Nanobody variants against Chlamydia trachomatis translation initiation factor IF-3

Target, IF-3 from serovar D: MALNLRINRQIRAPRVRVIGSAGEQLGILSIKEALDLAKEANLDLVEVASNSEPPVCKIMDYGKYRYDVTKKEKDSKKAQHQVRIKEVKLKPNIDDNDFLTKAKQARAFIEKGNKVKVSCMFRGRELAYPEHGYKVIQRMCQGLEDIGFVESEPKLNGRSLICVIAPGTLKTKKK

Starting nanobody (VHH): EVQLVESGGGLVQPGRSLTLSCAASGFTISRTFTGWYRQAPGKQRELVAAIFLDSKMYADSVKGRFTISRDNAKNSIYLQMNSLRPEDTALYYCAAFQSTGYRPYDYWGQGTQVTVSS

The site was mostly helical. It comprised target P130, E131, Y134, K135, Q138, R139, Q142, G143 and L144, a second helical group of F99, L100, A103 and R107, and the loop residues E153 and P154. Residues were numbered sequentially along each chain, with no antibody numbering scheme. All structures and outcomes came from computation, and none was measured in an experiment. Each design was made from, and compared with, the best sequence up to that point, called the parent sequence.

Design 1. F33I/S99E/G101D changed CDR1 and CDR3. Binder F33 had rested on target P130, E131 and Y134, and binder S99 on target Q138 and R139, while the backbones of S99 and G101 hydrogen-bonded to target Q142. The design was predicted to underperform the parent sequence by a wide margin. No reliable pose emerged, so the loss could not be traced to any one contact or substitution.

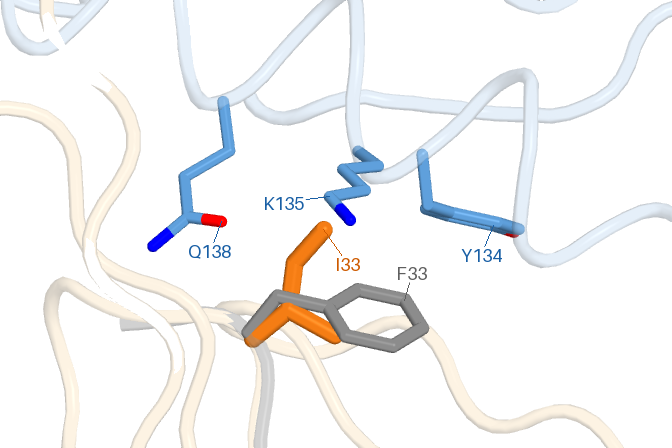
F33I with target Y134, K135 and Q138, the parent overlaid on the new pose (old side chain gray, new orange, target blue). Dashes in these pictures mark polar contacts in a single prediction; the text counts only contacts that most of the models share.

Design 2. T32V/Q98L/S99V replaced two binder residues that grazed target Q138, along with S99, which touched target Q138, R139 and Q142. Predicted affinity was greatly improved, and this became the parent sequence. V32 stayed peripheral, L98 made no lasting contact, and V99 lay against target Q138 and R139. Binder F33 traded target P130 for K135 and gained a backbone hydrogen bond to Q138, while binder Y37 let go of target E131. The more hydrophobic residues may together have reseated the loops.

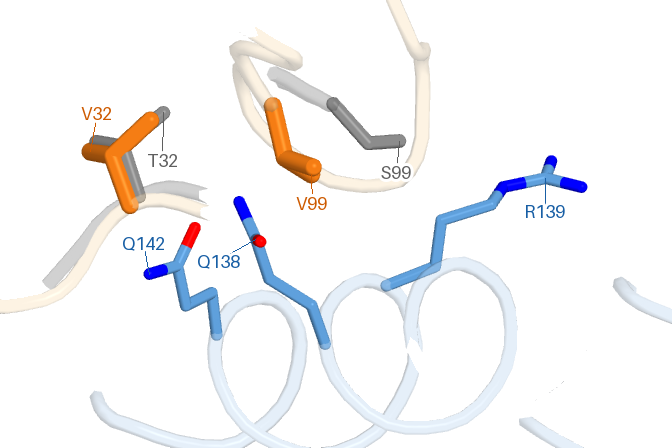
S99V and T32V with target Q138, R139 and Q142, the parent overlaid on the new pose.

Design 3. F97D put an acid in place of a CDR3 ring that lay against target K135 and Q138. The variant's modelled grip was looser than before. D97 still touched K135 and hydrogen-bonded to Q138, but the salt bridge from binder D106 to K135 disappeared. A short carboxylate was probably a poor replacement for nonpolar surface along the lysine's hydrocarbon stem.

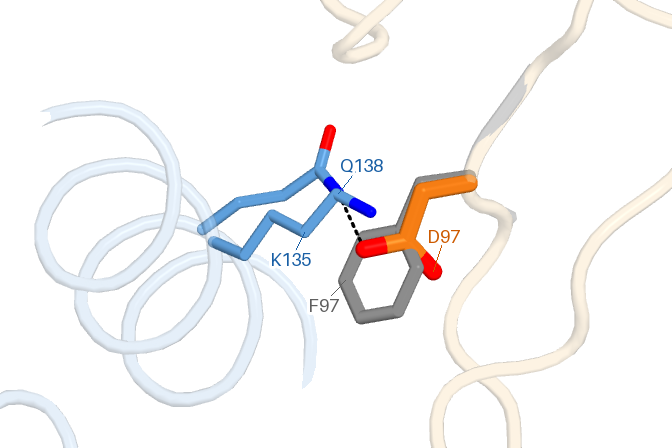
F97D with target K135 and Q138.

Design 4. R31S shortened a CDR1 residue whose backbone hydrogen-bonded to target Q142. In the prediction, it probably underperformed the parent sequence. The pose shifted, S31 only brushed target Q138, and binder F33 lost its hold on target K135 and Q138. Arginine may have helped position the loop, though a backbone contact alone did not explain a side-chain preference.

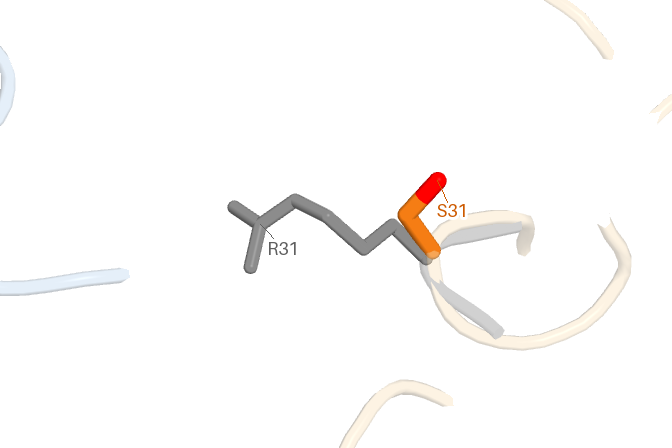
R31S, the parent overlaid on the new pose, with no target residue near enough to draw.

Design 5. F33K placed a lysine where the binder's ring met target E131, Y134 and K135 and its backbone bonded to Q138. Computed affinity was severely compromised. The binder could not be placed with confidence. Plausibly, a flexible cation could not cover the surface as the ring had, and sat badly beside target K135.

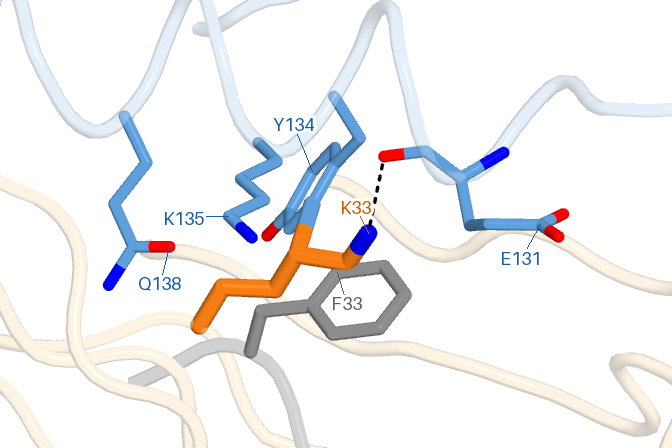
F33K with target E131, Y134, K135 and Q138.

Design 6. P104Q replaced a CDR3 proline that leaned on target R139. The predicted grip loosened. Q104 reached both K135 and R139 on the target, but binder D106 lost its salt bridge and binder F97 its packing against target Q138. The longer side chain may have disturbed neighbouring contacts worth more than the one it added.

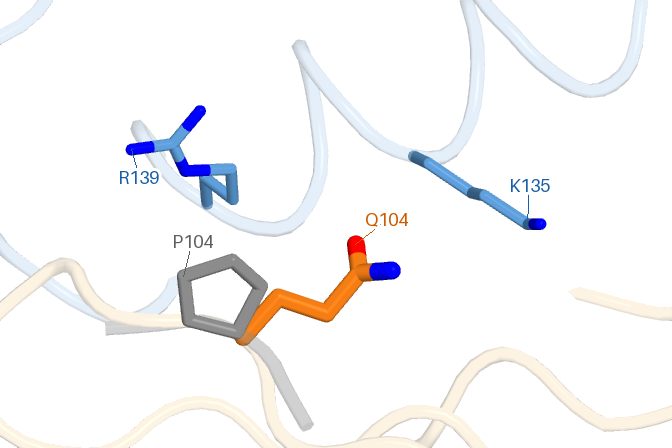
P104Q with target K135 and R139.

Design 7. R31N put an amide at the binder position whose backbone bonded to target Q142. As modelled, it probably fell short of the parent sequence. The N31 backbone bonded to target Q138 instead, and the pose moved, again drawing binder F33 off target K135 and Q138. The resemblance to R31S suggested that losing arginine mattered more than which small polar residue replaced it.

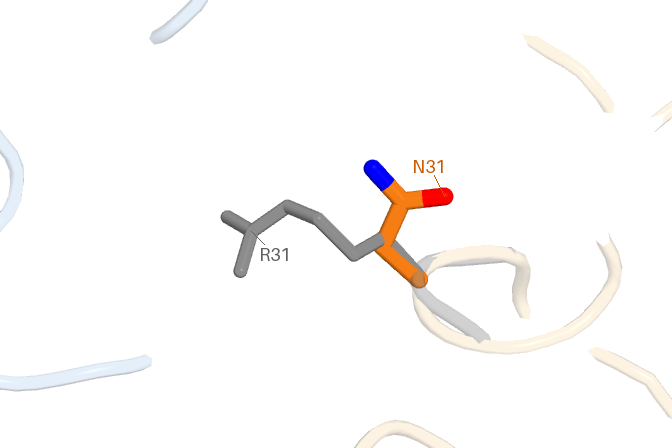
R31N, the parent overlaid on the new pose, with no target residue near enough to draw.

Design 8. F97K introduced a positive charge where the binder's ring lay against target K135 and Q138. Predicted affinity fell sharply. K97 kept the backbone bond to Q138 but no longer packed against it, and binder Y102 lost contacts with target L100 and the G143 backbone. Repulsion from target K135, which K97 touched, may have compounded the loss of hydrophobic surface.

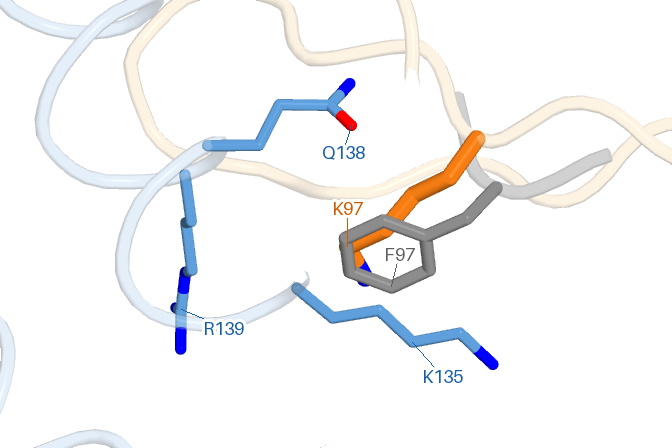
F97K with target K135, Q138 and R139.

Design 9. M57W enlarged a CDR2 residue that touched target E131 and Y134. The design was predicted to perform like the parent sequence and was not carried forward. W57 settled on target P130 instead, and contacts elsewhere were both gained and lost. These exchanges apparently balanced out.

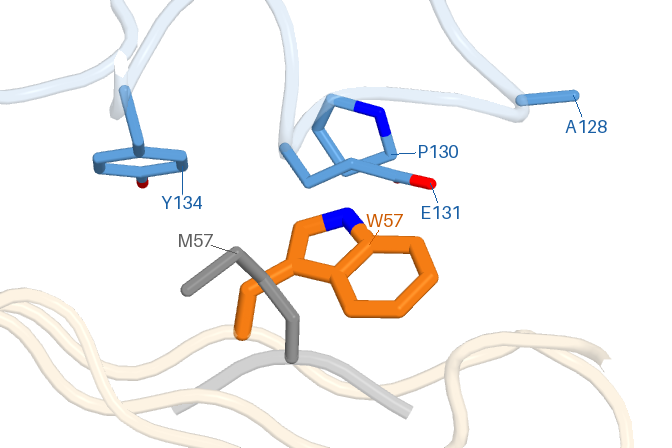
M57W with target A128, P130, E131 and Y134.

Design 10. S55F/M57W/F97E altered the binder at S55, beside target Y134; at M57, beside target E131 and Y134; and at F97, beside target K135 and Q138. Expected affinity was greatly reduced. F55 spread across target Y134, E153, P154 and K155, and W57 met target P130. E97 hydrogen-bonded to Q138, while binder D106 lost its salt bridge. The parallel with F97D made the acid a suspect, but S55F was never tested alone.

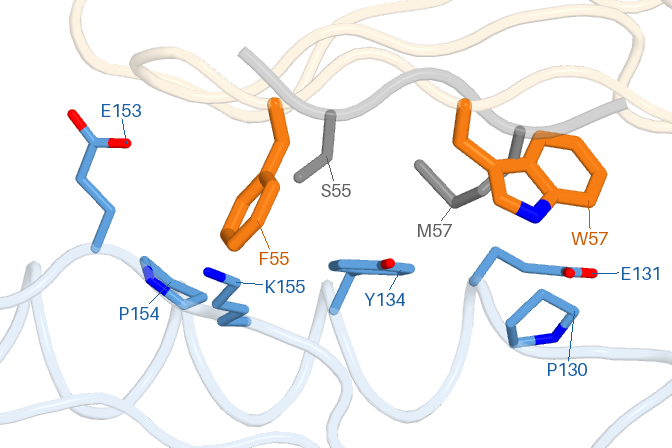
S55F and M57W with target P130, E131, Y134, E153, P154 and K155.

Design 11. L53R replaced a CDR2 leucine that rested on target P154. The modelled grip was no tighter or looser than before, and the parent sequence stayed. R53 touched target V150 and P154 and formed a salt bridge with E153. An exposed ion pair often only repays the cost of displacing water, which could explain the lack of gain.

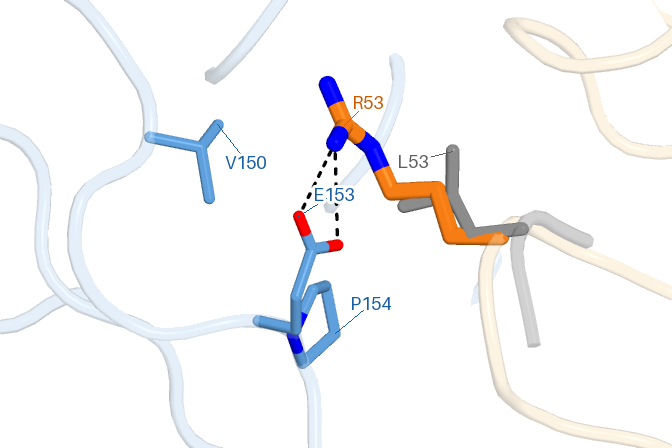
L53R with target V150, E153 and P154.

Design 12. F97L swapped the binder's ring, set against target K135 and Q138, for a branched aliphatic chain. Its computed performance matched the parent sequence, which was retained. L97 preserved both contacts and the backbone bond to Q138. Alongside the charged variants, this suggested that position 97 needed hydrophobic bulk but could do without aromaticity.

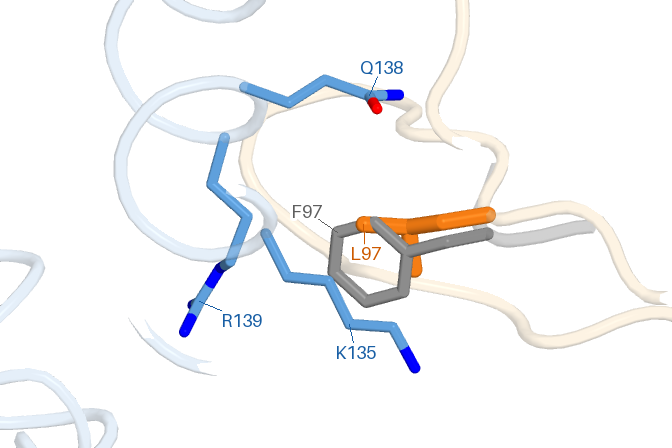
F97L with target K135, Q138 and R139.

Design 13. F33Q/G101L/Y102M changed CDR1 and CDR3. Binder F33 had touched target E131, Y134, K135 and Q138, and binder G101 had skimmed target Q142 and G143. Binder Y102 had nestled among target F99, L100, A103 and G143 and hydrogen-bonded to R107. Predicted affinity was compromised. Q33 made hydrogen bonds in place of ring packing, L101 found no stable partner, and M102 lost target L100 and R107. Removing the aromatic rings was a likely cause, though the substitutions were not separated.

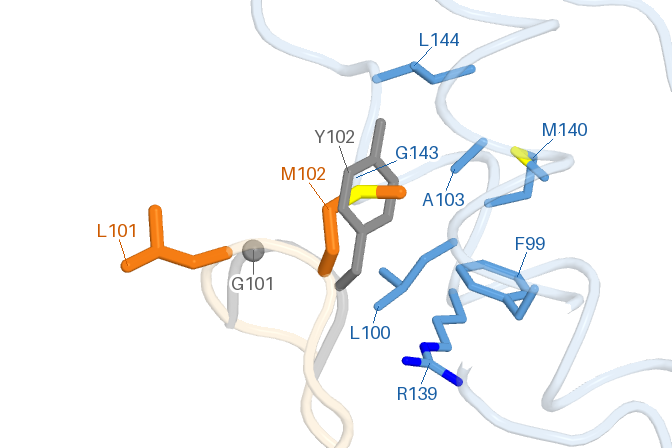
Y102M and G101L with target F99, L100, A103, R139, M140, G143 and L144.

Design 14. D54S replaced a CDR2 aspartate that had no consistent contact with the target. The predicted grip was tighter than before, and this became the parent sequence. S54 hydrogen-bonded to target E153 through both backbone and side chain. A neutral hydroxyl could presumably approach a glutamate that the aspartate had repelled.

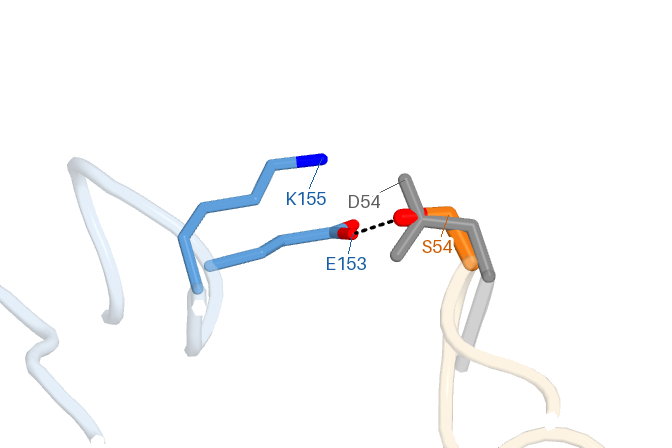
D54S with target E153 and K155.

Design 15. P104G removed the binder's proline ring next to target R139. The design was predicted to slightly outperform the parent sequence and took its place. G104 made only glancing contact with R139, so contacts did not explain the gain. Taken with P104Q, the result hinted that a small residue let CDR3 settle more easily.

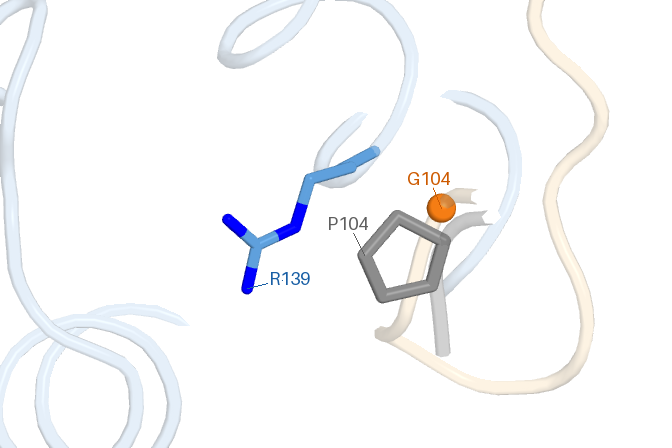
P104G with target R139.

Design 16. L53P replaced the CDR2 leucine, which now lay against target E153. Computed affinity was conserved, and the substitution was not kept. P53 touched target E153 and P154, while binder S54 lost its backbone bond to E153. With leucine, arginine and proline all faring alike, this side chain appeared to matter little.

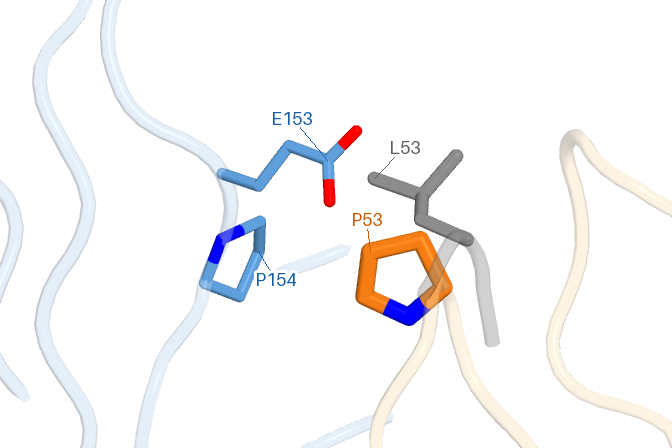
L53P with target E153 and P154.

Design 17. V99G removed a CDR3 side chain that touched target Q138, R139 and Q142. The modelled grip was about the same, and valine stayed. G99 made a backbone hydrogen bond to Q142, and binder Y37 gained a hydrogen bond to target K135, perhaps offsetting the lost packing. Valine was thus dispensable in this background, a caution against crediting it alone for design 2.

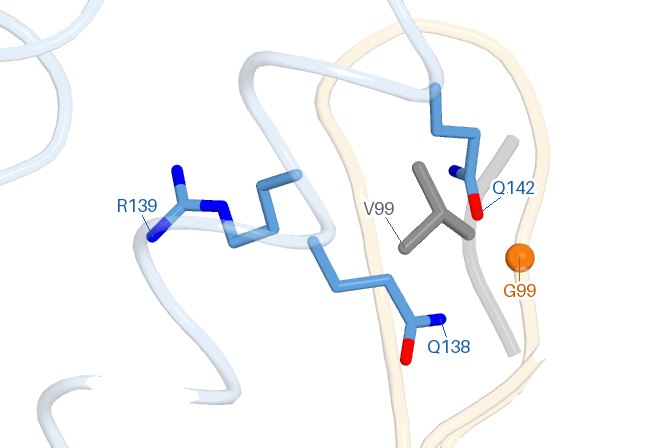
V99G with target Q138, R139 and Q142.

Design 18. F52Q/F97S/Y102E exchanged binder aromatics for polar residues. F52 had covered target Y134, Q138 and P154; F97 had lain against target K135 and R139; and Y102 had met target F99, L100, A103, R107 and G143. Predicted affinity dropped steeply. Q52 hydrogen-bonded to target Q138 and the Y134 backbone, S97 lost target R139, and E102 kept only target L100 and a backbone bond to R139. The new polar bonds probably could not replace the combined nonpolar surface.

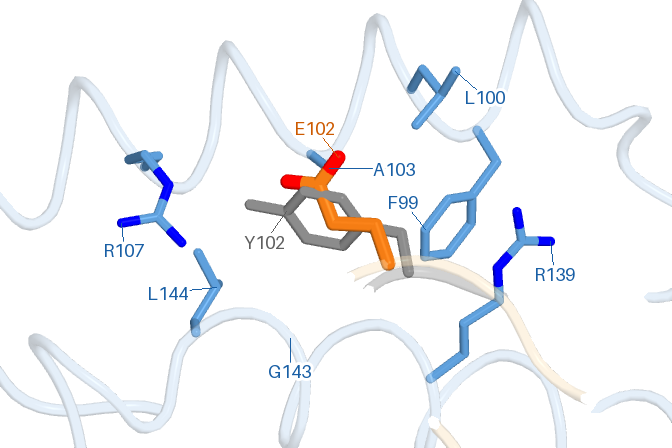
Y102E with target F99, L100, A103, R107, R139, G143 and L144.

The best overall was design 15, which carried T32V/D54S/Q98L/S99V/P104G. It had a confidently modelled interface and was predicted to bind far better than the starting nanobody.

Final sequence: EVQLVESGGGLVQPGRSLTLSCAASGFTISRVFTGWYRQAPGKQRELVAAIFLSSKMYADSVKGRFTISRDNAKNSIYLQMNSLRPEDTALYYCAAFLVTGYRGYDYWGQGTQVTVSS

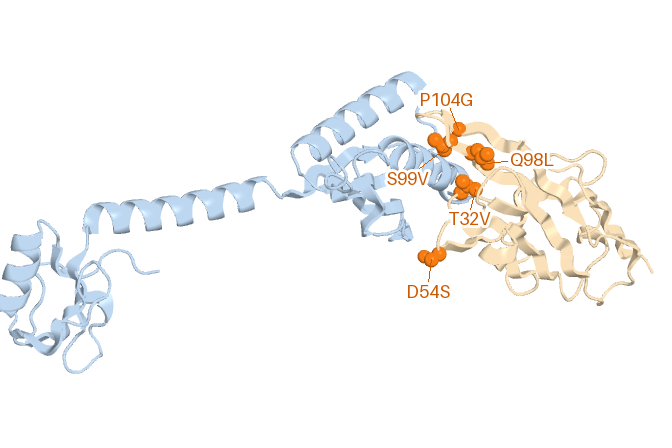
The whole final complex, with the target pale blue, the binder pale orange and side chains that differ from the start as orange spheres.

The predictions favored a binder that laid nonpolar side chains along the target's helices, even beside charged residues. Binder F33 covered target E131, Y134 and K135, and position 97 took phenylalanine or leucine against K135. Binder F52 sat on target Y134, Q138 and P154, while binder Y102 reached target F99, L100 and A103 and hydrogen-bonded to R107. The case for aromatics at 52 and 102 rested only on combined substitutions.

Around this core, the predictions favored a binder with serine at 54 facing target E153, the V32/L98/V99 set taken together, probably arginine at 31 and, slightly, glycine at 104. Binder positions 53, 57 and 99 tolerated the single substitutions tried. The features to avoid were lysine at 33, either charge at 97, glutamine at 104, the loss of several interface rings at once, and changes that broke the salt bridge from binder D106 to target K135, whose loss repeatedly accompanied weaker predicted binding.